The target is archaeal elongation factor 1-beta.

Target sequence: MSEVIISFRIMPESTDTDMEKLRERAETIISKAGEIGKVEIQPVAFGLKAIIIHAVMDESKGSPDNVEEELNQLEEVNRAEIIDVRRTVDI

Starting antibody Fv, with heavy (H:) and light (L:) chains each numbered sequentially: VH: QVQLVQSGAEVKKPGSSVKVSCKVSGGTFSRSYFNWVRQAPGQGLEWMGRIPVSNGNTNYAQKFQGRVTITADESTSTAYMELSSLRSEDTAVYYCARRESGSLKEIWGQGTMVTVSS VL: DIQMTQSPSSLSASVGDRVTITCQASQDVFYRLNWYQHKPGKAPNLLISDTDYLHTGVPSRFSGSGSGTHFTFTISSLQPEDIATYYCQHLNRDKIRTFGQGTKLEIK

Backbone model:
């Protein structure tokens, strides 16, 4: 069991955040530890939007918790969190 | 291009306050993050605090909590740092730095010398 | 709060020398460490972000490496214009920026 699908939710600090550039920064961080799958931008409330990034990560290569912490260190991020973890089936 | 111009040098007495301005030309002011950093003579760089213009939610270094106030005025595209209860140890060059949301690029003002002497 | 300790505190080197400066963080900062150059009379200048990303216009002789708690900053061939104090820096999740104490670089 070497691969998992990790879903990260990234909440920006404000409605004026440049969401495309934040997405690119987040993908750069996640790509050091895994492969980017689906990326979604979802409305949350009061004009605020979240970025959802689904990534395939190798358990032996890095920690999803470390990626989550790096995302939280981005200046324009209010909160980044893992919202789902699923193991891939062998194909 | 984006440029930051800070207010001129100041000489202050202990116990007074100083307010340093940082006027921005270019860029999108509402997406700016301003950081204030100082350097006392013979010392390293010391971060004081930040403000995201969009929401105004400041963060301050613990050392300056209660003495520093950082603000931004969208109508004049100007960020400010006010330091109160000045001491001789506050003699330093004060810098503003701007970063636009999502960018790694950072632009600095020229610095403002503040001298605190009795 | 995270503390950043640079080594050495100062050094002298000759033009053309390879210069290495290290930064040790008191906690794991992953890859989230930056390098600044500060020349007397000038504003600080961000050279390297996130361990090894050289900003546009920064000469290729500058490089960075490391992860976790140990980082290095290297000038492959020192030039006269590289005389400065160099700082490592980290931004934590509470949006606190911490600078190292600095490394003063001089020409012999």
């Amino acid at each position: 069991m070497s691969e998992v699908i990790i879903s990260f939710r990234i909440m920006p600090e404000s409605t004026d955040t440049d969401m495309e550039k934040l997405r690119e920064r987040a993908e750069t961080i996640i790509s050091k530890a895994g492969e980017i799958g689906k990326v979604e931008i979802q409305p949350v409330a009061f004009g605020l939007k979240a970025i959802i990034i689904h990534a395939v990560m190798d358990e032996s290569k890095g920690s999803p918790d470390n990626v989550e912490e790096e995302l939280n260190q981005l200046e324009e991020v209010n909160r980044a969190e893992i919202i789902d973890v699923r193991r891939t089936v062998d194909i | 291009q984006v440029q930051l111009v800070q207010s001129g040098a100041e000489v202050k007495k202990p116990g007074s306050s100083v307010k340093v301005s940082c006027k921005v030309s270019g860029g999108t002011f509402s997406r700016s993050y301003f950081n204030w950093v100082r350097q006392a003579p013979g010392q390293g760089l010391e971060w004081m605090g930040r403000i995201p213009v969009s929401n105004g939610n400041t963060n301050y270094a613990q050392k300056f909590q209660g003495r520093v106030t950082i603000t931004a005025d969208e109508s004049t595209s100007t960020a400010y740092m006010e330091l109160s209860s000045l001491r001789s140890e506050d003699t330093a060059v004060y810098y503003c730095a701007r970063r636009e949301s999502g960018s790694l690029k950072e632009i600095w003002g020229q610095g403002t010398m503040v001298t605190v002497s009795s | 709060d995270i503390q950043m300790t640079q080594s050495p505190s100062s050094l002298s080197a000759s033009v053309g020398d390879r210069v290495t400066i290290t930064c040790q963080a008191s906690q794991d900062v992953f890859y989230r460490l930056n390098w600044y150059q500060h020349k007397p009379g000038k504003a600080p200048n961000l050279l390297i972000s996130d361990t090894d990303y050289l900003h546009t216009g920064v000469p290729s002789r500058f490089s960075g490496s490391g992860s976790g708690t140990h980082f290095t900053f290297t000038i492959s061939s020192l030039q006269p214009e590289d005389i400065a104090t160099y700082y490592c820096q980290h931004l934590n999740r509470d949006k606190i920026r911490t600078f190292g104490q600095g490394t003063k670089l001089e020409i012999k």

The structures here are computed, not measured, and every effect reflects how a predicted interface scores.

## Mutant 1: H:R50G

We begin with H:R50G, in CDR-H2, where the arginine forms salt bridges with two target loop residues, E13 and E75. The modelled interaction gets much weaker than in the starting design. The mutant cannot be placed on the target with any certainty, so we have no new contacts to read. Losing a positive charge that spans two acids is the likely cause.

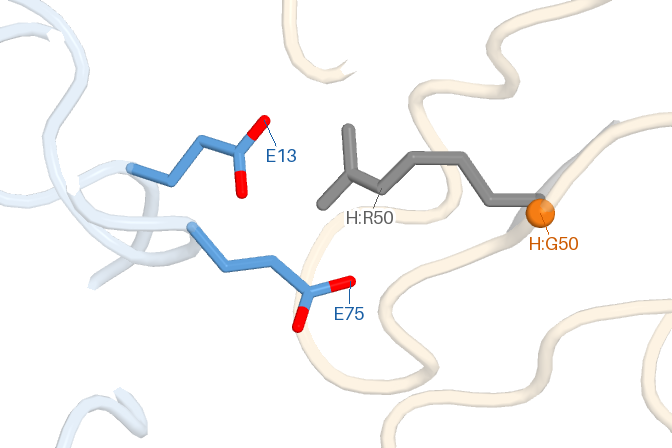
H:R50G laid onto the earlier pose near E13 and E75, with the old side chain gray, the new residue orange and target residues blue. Throughout, dashed lines are the polar contacts of just the one model drawn; the discussion ignores those that don't recur across predictions.

## Mutant 2: L:N92T

Still on the starting design, we try L:N92T in CDR-L3, where the asparagine only grazes the target's Q73. This mutant is inferior by the score. Its pose is also unreliable, and such a faint original contact does not explain the loss.

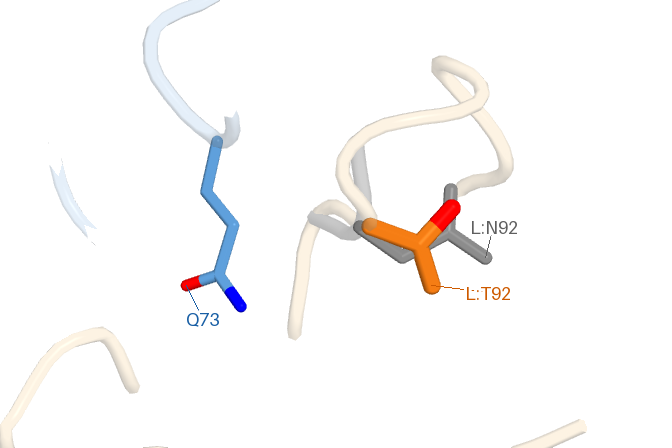
L:N92T beside the target's Q73.

## Mutant 3: H:S30R

In CDR-H1, H:S30R replaces a serine that hardly reaches the target's D16. The modelled interaction gets stronger. Arginine lies against D16 and forms a salt bridge with it, so length and positive charge probably suit this acidic loop. Elsewhere, L:R32 gains contact with the target's I29 and a salt bridge to E70, though it also nears the positive K32. We carry H:S30R forward.

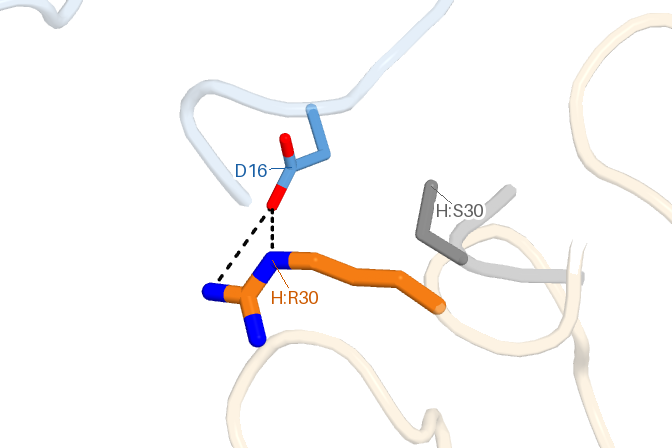
H:S30R beside the target's D16.

## Mutant 4: H:N35H

Further along CDR-H1 comes H:N35H, at an asparagine that just brushes the target's E75. By the score, this is superior to the best design so far, and we keep it.

Histidine makes a hydrogen bond to E75, probably because its ring carries a donor a little farther out. H:R50 and L:K95 now also rest against E75, and H:N55 against the target's S14, while H:S101 loses its hydrogen bond to the D18 backbone.

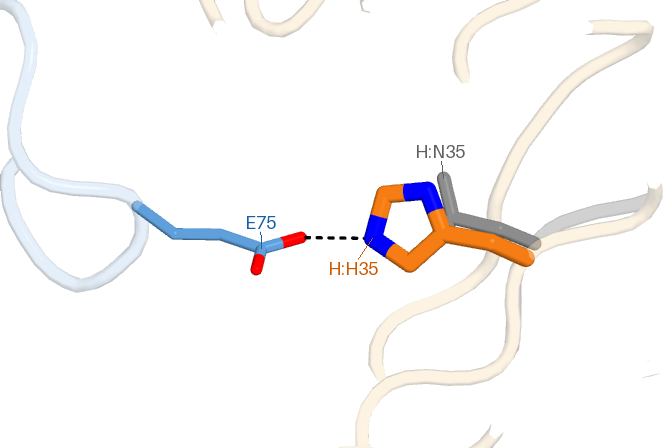
H:N35H beside the target's E75.

## Mutant 5: H:L104K

Now to CDR-H3 and H:L104K. In the best design so far, this leucine is only marginally in contact with R25, on a target helix. The result is a far weaker modelled interaction.

Lysine makes no more contact than leucine did. H:R50, H:N55 and L:R93 each lose a contact, although L:R32 gains a hydrogen bond to the backbone of the target's Q73. Perhaps a charged group fits poorly where a hydrophobic one supports the loop.

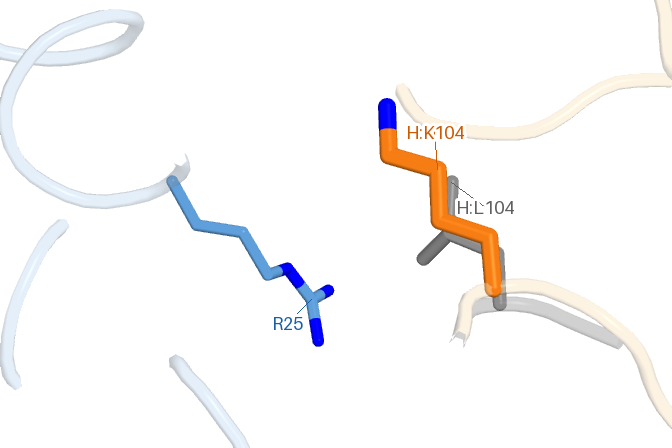
H:L104K near the target's R25.

## Mutant 6: H:R99K

H:R99K swaps one positive residue for another in CDR-H3. The arginine lies against the target's E75 and forms salt bridges with both E75 and E76, despite sitting close to R25. The mutant comes out far inferior by the score.

Lysine keeps the E75 salt bridge and stays near R25, but loses the E76 bridge and the packing on E75. Charge alone seems insufficient: arginine's broad guanidinium group can probably serve two carboxylates better than a single amine can.

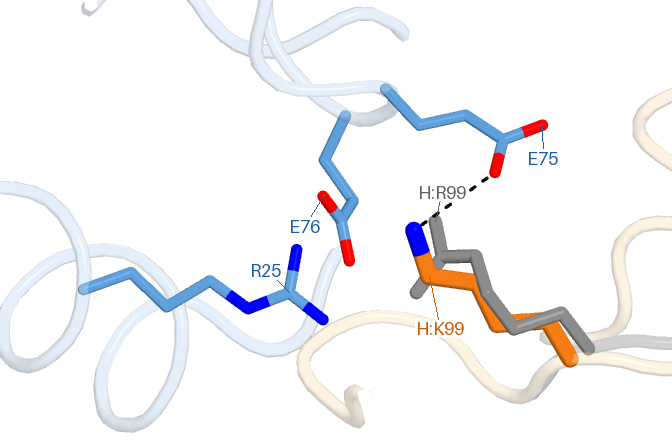
H:R99K among the target's R25, E75 and E76.

## Mutant 7: H:L104E

With H:L104E, we put a negative charge in place of the leucine that skims the target's R25. The modelled interaction weakens sharply.

Glutamate forms no salt bridge with R25. Elsewhere, L:R97 gains one with the target's E75, and L:R93 loses its hydrogen bond to N72. Since both charges fare badly here, repulsion from R25 cannot be the whole story. Leucine may help shape CDR-H3 or seat it against the light chain, but the contacts do not settle that.

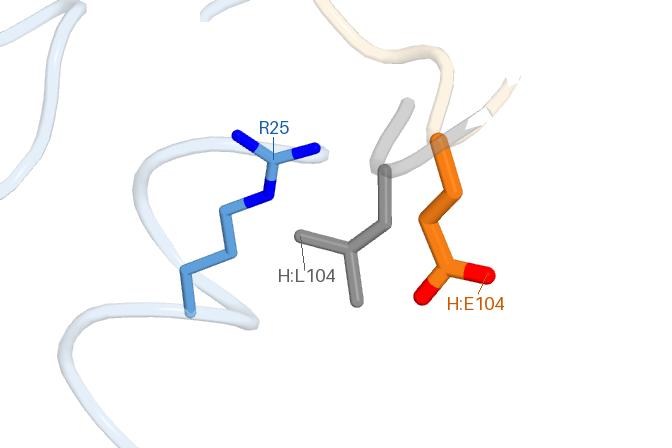
H:L104E near the target's R25.

## Mutant 8: L:R93N

Back in CDR-L3, the change is L:R93N. This arginine lies along a target helix, touching E69 and N72, with a salt bridge to the first and a hydrogen bond to the second. We get a weaker modelled interaction.

Asparagine rests against N72 and Q73 but makes neither polar link, and H:N55 loses its contact with the target's S14. A short, neutral side chain probably cannot replace the reach and charge that E69 favors.

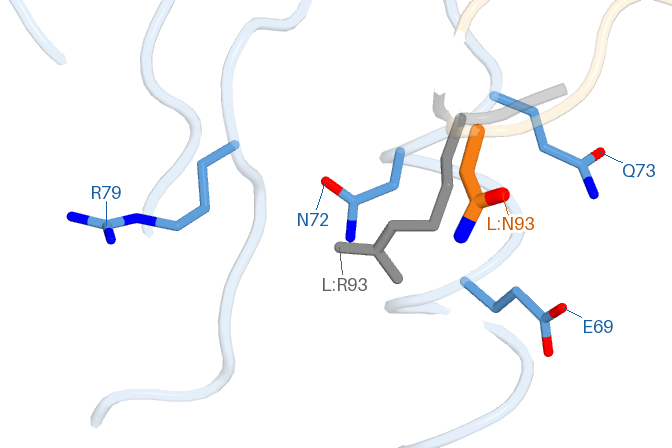
L:R93N with the target's E69, N72, Q73 and R79.

## Mutant 9: L:D50G

L:D50G, in CDR-L2, removes an aspartate that forms a salt bridge with the target's R25. The score puts this mutant far below the best design so far.

The pose shifts, leaving glycine in faint contact with Q73. L:L91 and L:R97 pick up contacts, but H:Y33 loses its hydrogen bond to the target's E13, and H:R50 and H:N55 lose packing. The aspartate likely helps position the whole antibody, and may offset the charge of R25, which has H:R99 and L:R32 nearby.

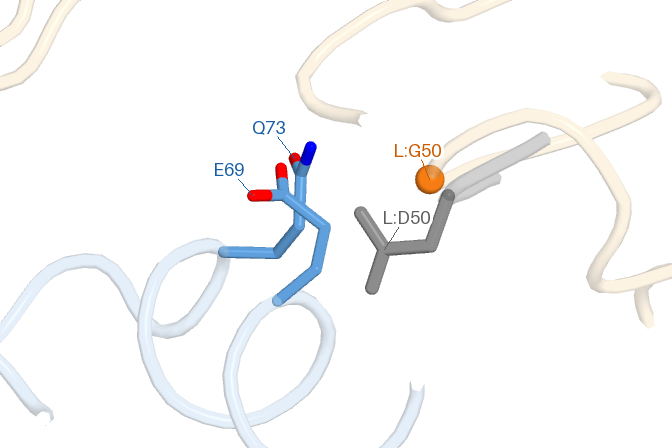
L:D50G, with the old binder laid onto the new pose, near the target's E69 and Q73.

## Mutant 10: L:F30L

In CDR-L1 we try L:F30L. The phenylalanine covers N66, E69, E70 and Q73 along one face of a target helix. Here the modelled interaction gets weaker.

Leucine still touches the first three but not Q73, whose backbone gains a hydrogen bond from L:R32. A flat ring may sit on this helix better than a branched aliphatic side chain.

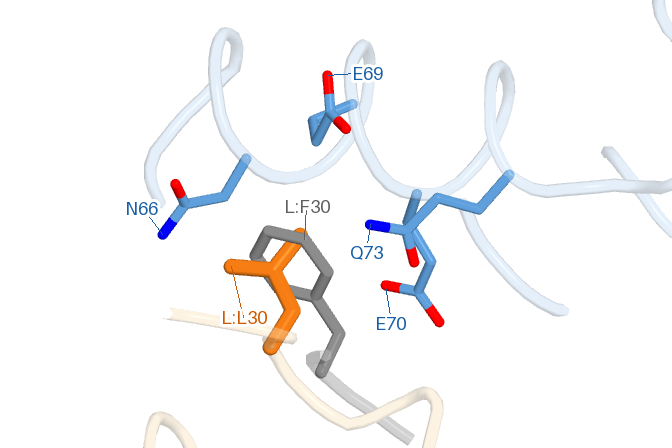
L:F30L against the target's N66, E69, E70 and Q73.

## Mutant 11: L:L91N

L:L91N changes a CDR-L3 leucine that rests against the target's E75. By the score, it is greatly inferior.

Asparagine leaves E75 and only grazes Q73. L:K95 also stops packing against E75, and H:N55 against the target's S14. Leucine's nonpolar bulk probably helps hold the glutamate among its polar partners, so even an acidic residue can benefit from a hydrophobic neighbor.

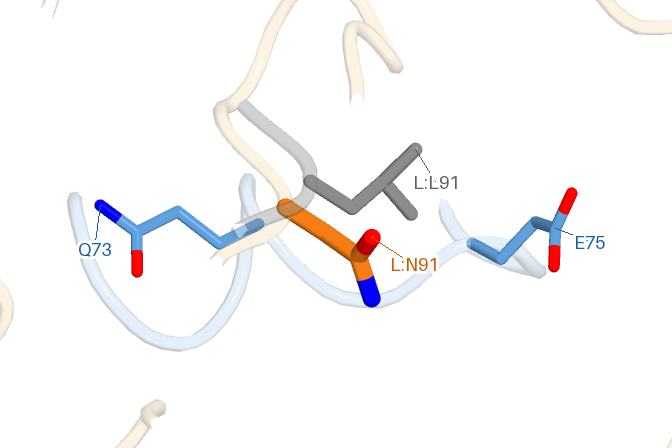
L:L91N near the target's Q73 and E75.

## Mutant 12: L:Y31H

Next is L:Y31H in CDR-L1, where tyrosine leans on K32 of a target helix. The modelled interaction strengthens.

Histidine makes a hydrogen bond to K32, while L:K95 gives up its packing on the target's E75. A neutral histidine can accept a hydrogen bond from lysine, and the smaller ring may be better placed to do so. L:Y31H joins H:S30R and H:N35H in the best design so far.

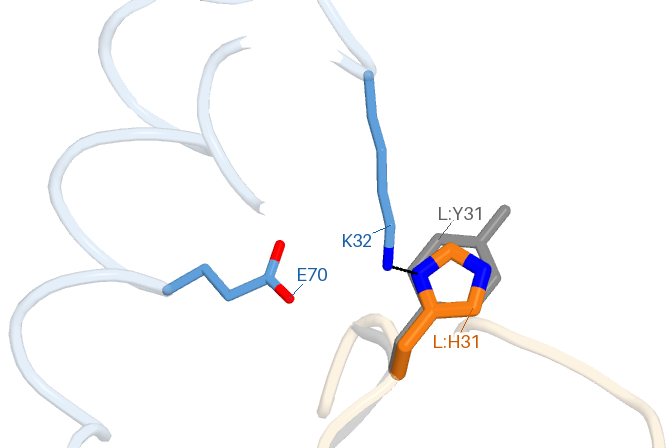
L:Y31H with the target's K32 and E70.

## Mutant 13: H:R50G

We revisit H:R50G on this new background, where the arginine bridges the target's E13 and E75 and also lies against E75. The modelled interaction is much weaker.

Glycine has no lasting contact with the target. L:H90 loses touch with Q73, L:K95 loses its bond to the N72 backbone, and L:R93 comes near the target's positive R79. A new salt bridge from L:R97 to E75 apparently cannot make up for the two that are gone.

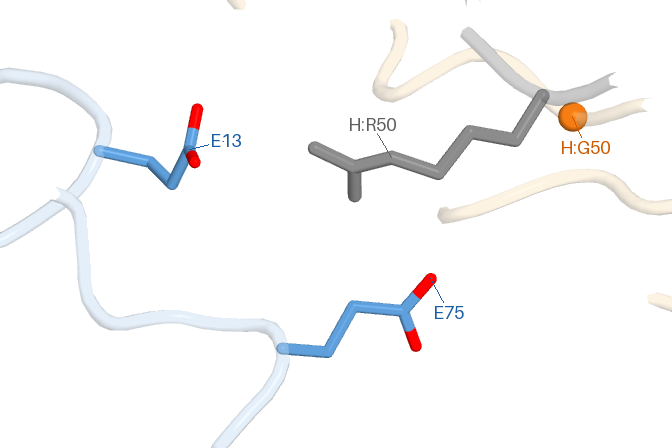
H:R50G near the target's E13 and E75.

## Mutant 14: H:R50M

H:R50M puts a long, uncharged side chain in place of the same arginine, the partner of E13 and E75. This mutant is inferior by the score, though less so than glycine.

Methionine scarcely meets E75. H:N55 gains a hydrogen bond to E13, and L:K95 moves a backbone hydrogen bond from the target's N72 to E75. Filling the space may help, but it supplies neither salt bridge.

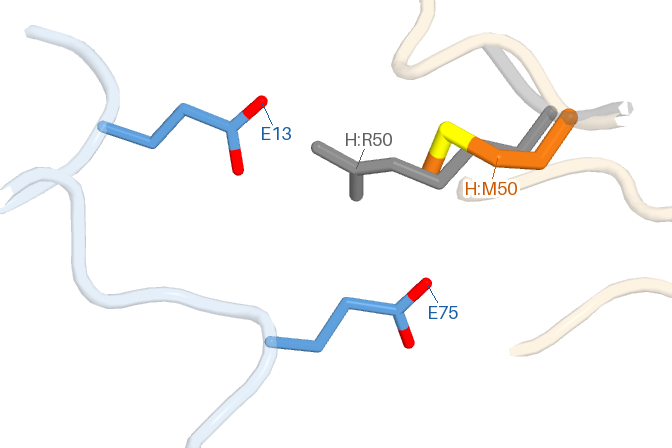
H:R50M near the target's E13 and E75.

## Mutant 15: H:R50H

H:R50H offers a polar ring in place of the arginine's salt bridges to E13 and E75. The modelled interaction gets weaker.

Histidine rests against E75 and hydrogen-bonds to it, and L:K95 packs there too, but the ring does not reach E13. Taken together, the changes at this position suggest that it needs both length and positive charge to engage the two acids.

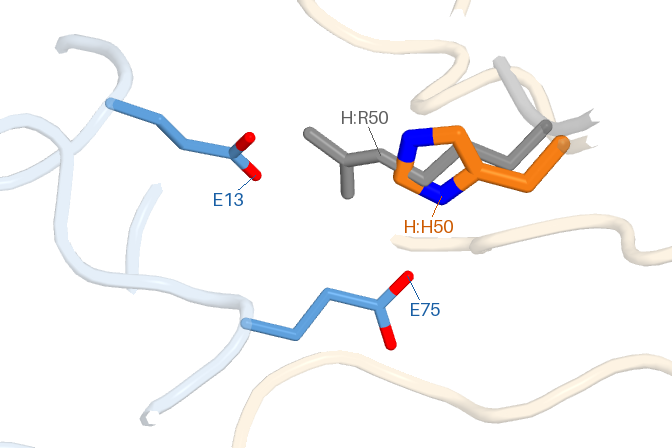
H:R50H near the target's E13 and E75.

## Mutant 16: L:R97K

In CDR-L3, L:R97K replaces an arginine that has only a glancing contact with the target's E75. The score is essentially unchanged, so we stay with the best design so far.

Lysine has no persistent target contact. The same swap is costly at H:R99, and the likely difference is that this arginine has little to lose at the interface.

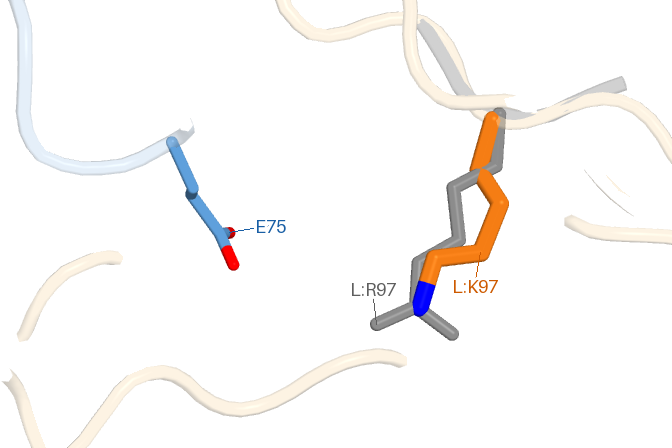
L:R97K near the target's E75.

## Mutant 17: L:F30H

L:F30H returns us to the phenylalanine lying across the target's N66, E69, E70 and Q73. The modelled interaction holds about level, and the change is not kept.

Histidine touches N66, E69 and E70, while L:H31 loses its hydrogen bond to the target's K32. Like leucine, histidine misses Q73, so that contact alone cannot explain leucine's result. A flat ring may be what matters.

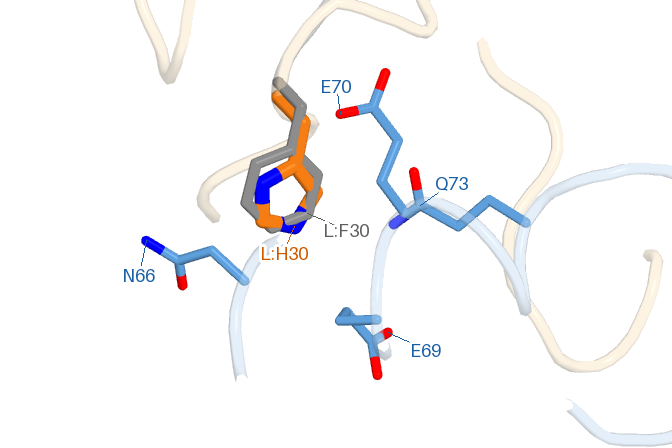
L:F30H against the target's N66, E69, E70 and Q73.

## Mutant 18: H:R31S

H:R31S shortens a CDR-H1 arginine that hydrogen-bonds to the backbone of the target's D16 and lies against D18 in a salt bridge. The score hardly moves, and we retain the arginine.

Serine keeps no regular contact with the target, so the contacts do not explain this result. Possibly an exposed salt bridge adds little when H:R30 already engages the same loop.

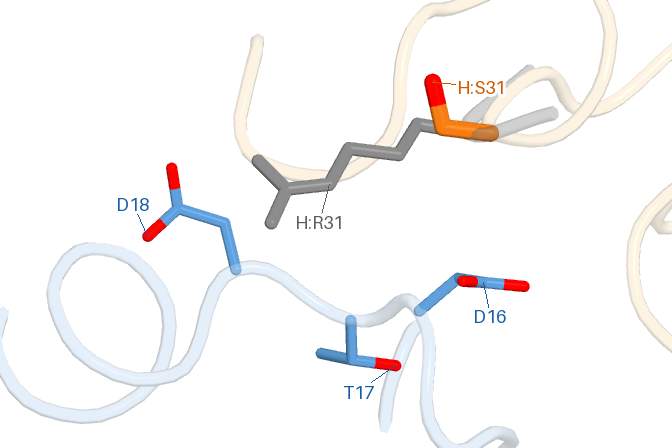
H:R31S near the target's D16, T17 and D18.

## What this target wants

The best design overall is mutant 12, carrying H:S30R/H:N35H/L:Y31H. It is far superior to the start by the score, and its interface is predicted with confidence.

Final sequence: VH: QVQLVQSGAEVKKPGSSVKVSCKVSGGTFRRSYFHWVRQAPGQGLEWMGRIPVSNGNTNYAQKFQGRVTITADESTSTAYMELSSLRSEDTAVYYCARRESGSLKEIWGQGTMVTVSS VL: DIQMTQSPSSLSASVGDRVTITCQASQDVFHRLNWYQHKPGKAPNLLISDTDYLHTGVPSRFSGSGSGTHFTFTISSLQPEDIATYYCQHLNRDKIRTFGQGTKLEIK

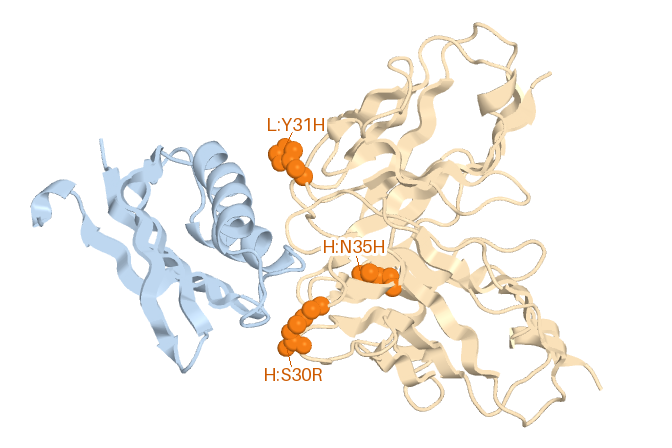
The final complex, with the target pale blue, the binder pale orange and the side chains that differ from the start as orange spheres.

The predictions favor an interface built around the target's E75. They want arginine at H:50 to link it with E13, arginine at H:99 to link it with E76, a histidine hydrogen bond from H:35, and hydrophobic leucine beside it at L:91. H:Y33 and L:K95 also contact this region, though neither is tested.

Around that center, they favor arginine at H:30 for the target's D16 and at L:93 for E69, with a flat ring at L:30 along the helix. The target's basic residues are best met by aspartate at L:50, for R25, and histidine at L:31, for K32. Serine at H:31 and lysine at L:97 are each tolerated.

The predictions disfavor removing the central salt bridges, treating lysine as equal to arginine at H:99, and making L:91 polar. They also disfavor either charge at H:104 and threonine at L:92, two positions that matter despite hardly touching the target.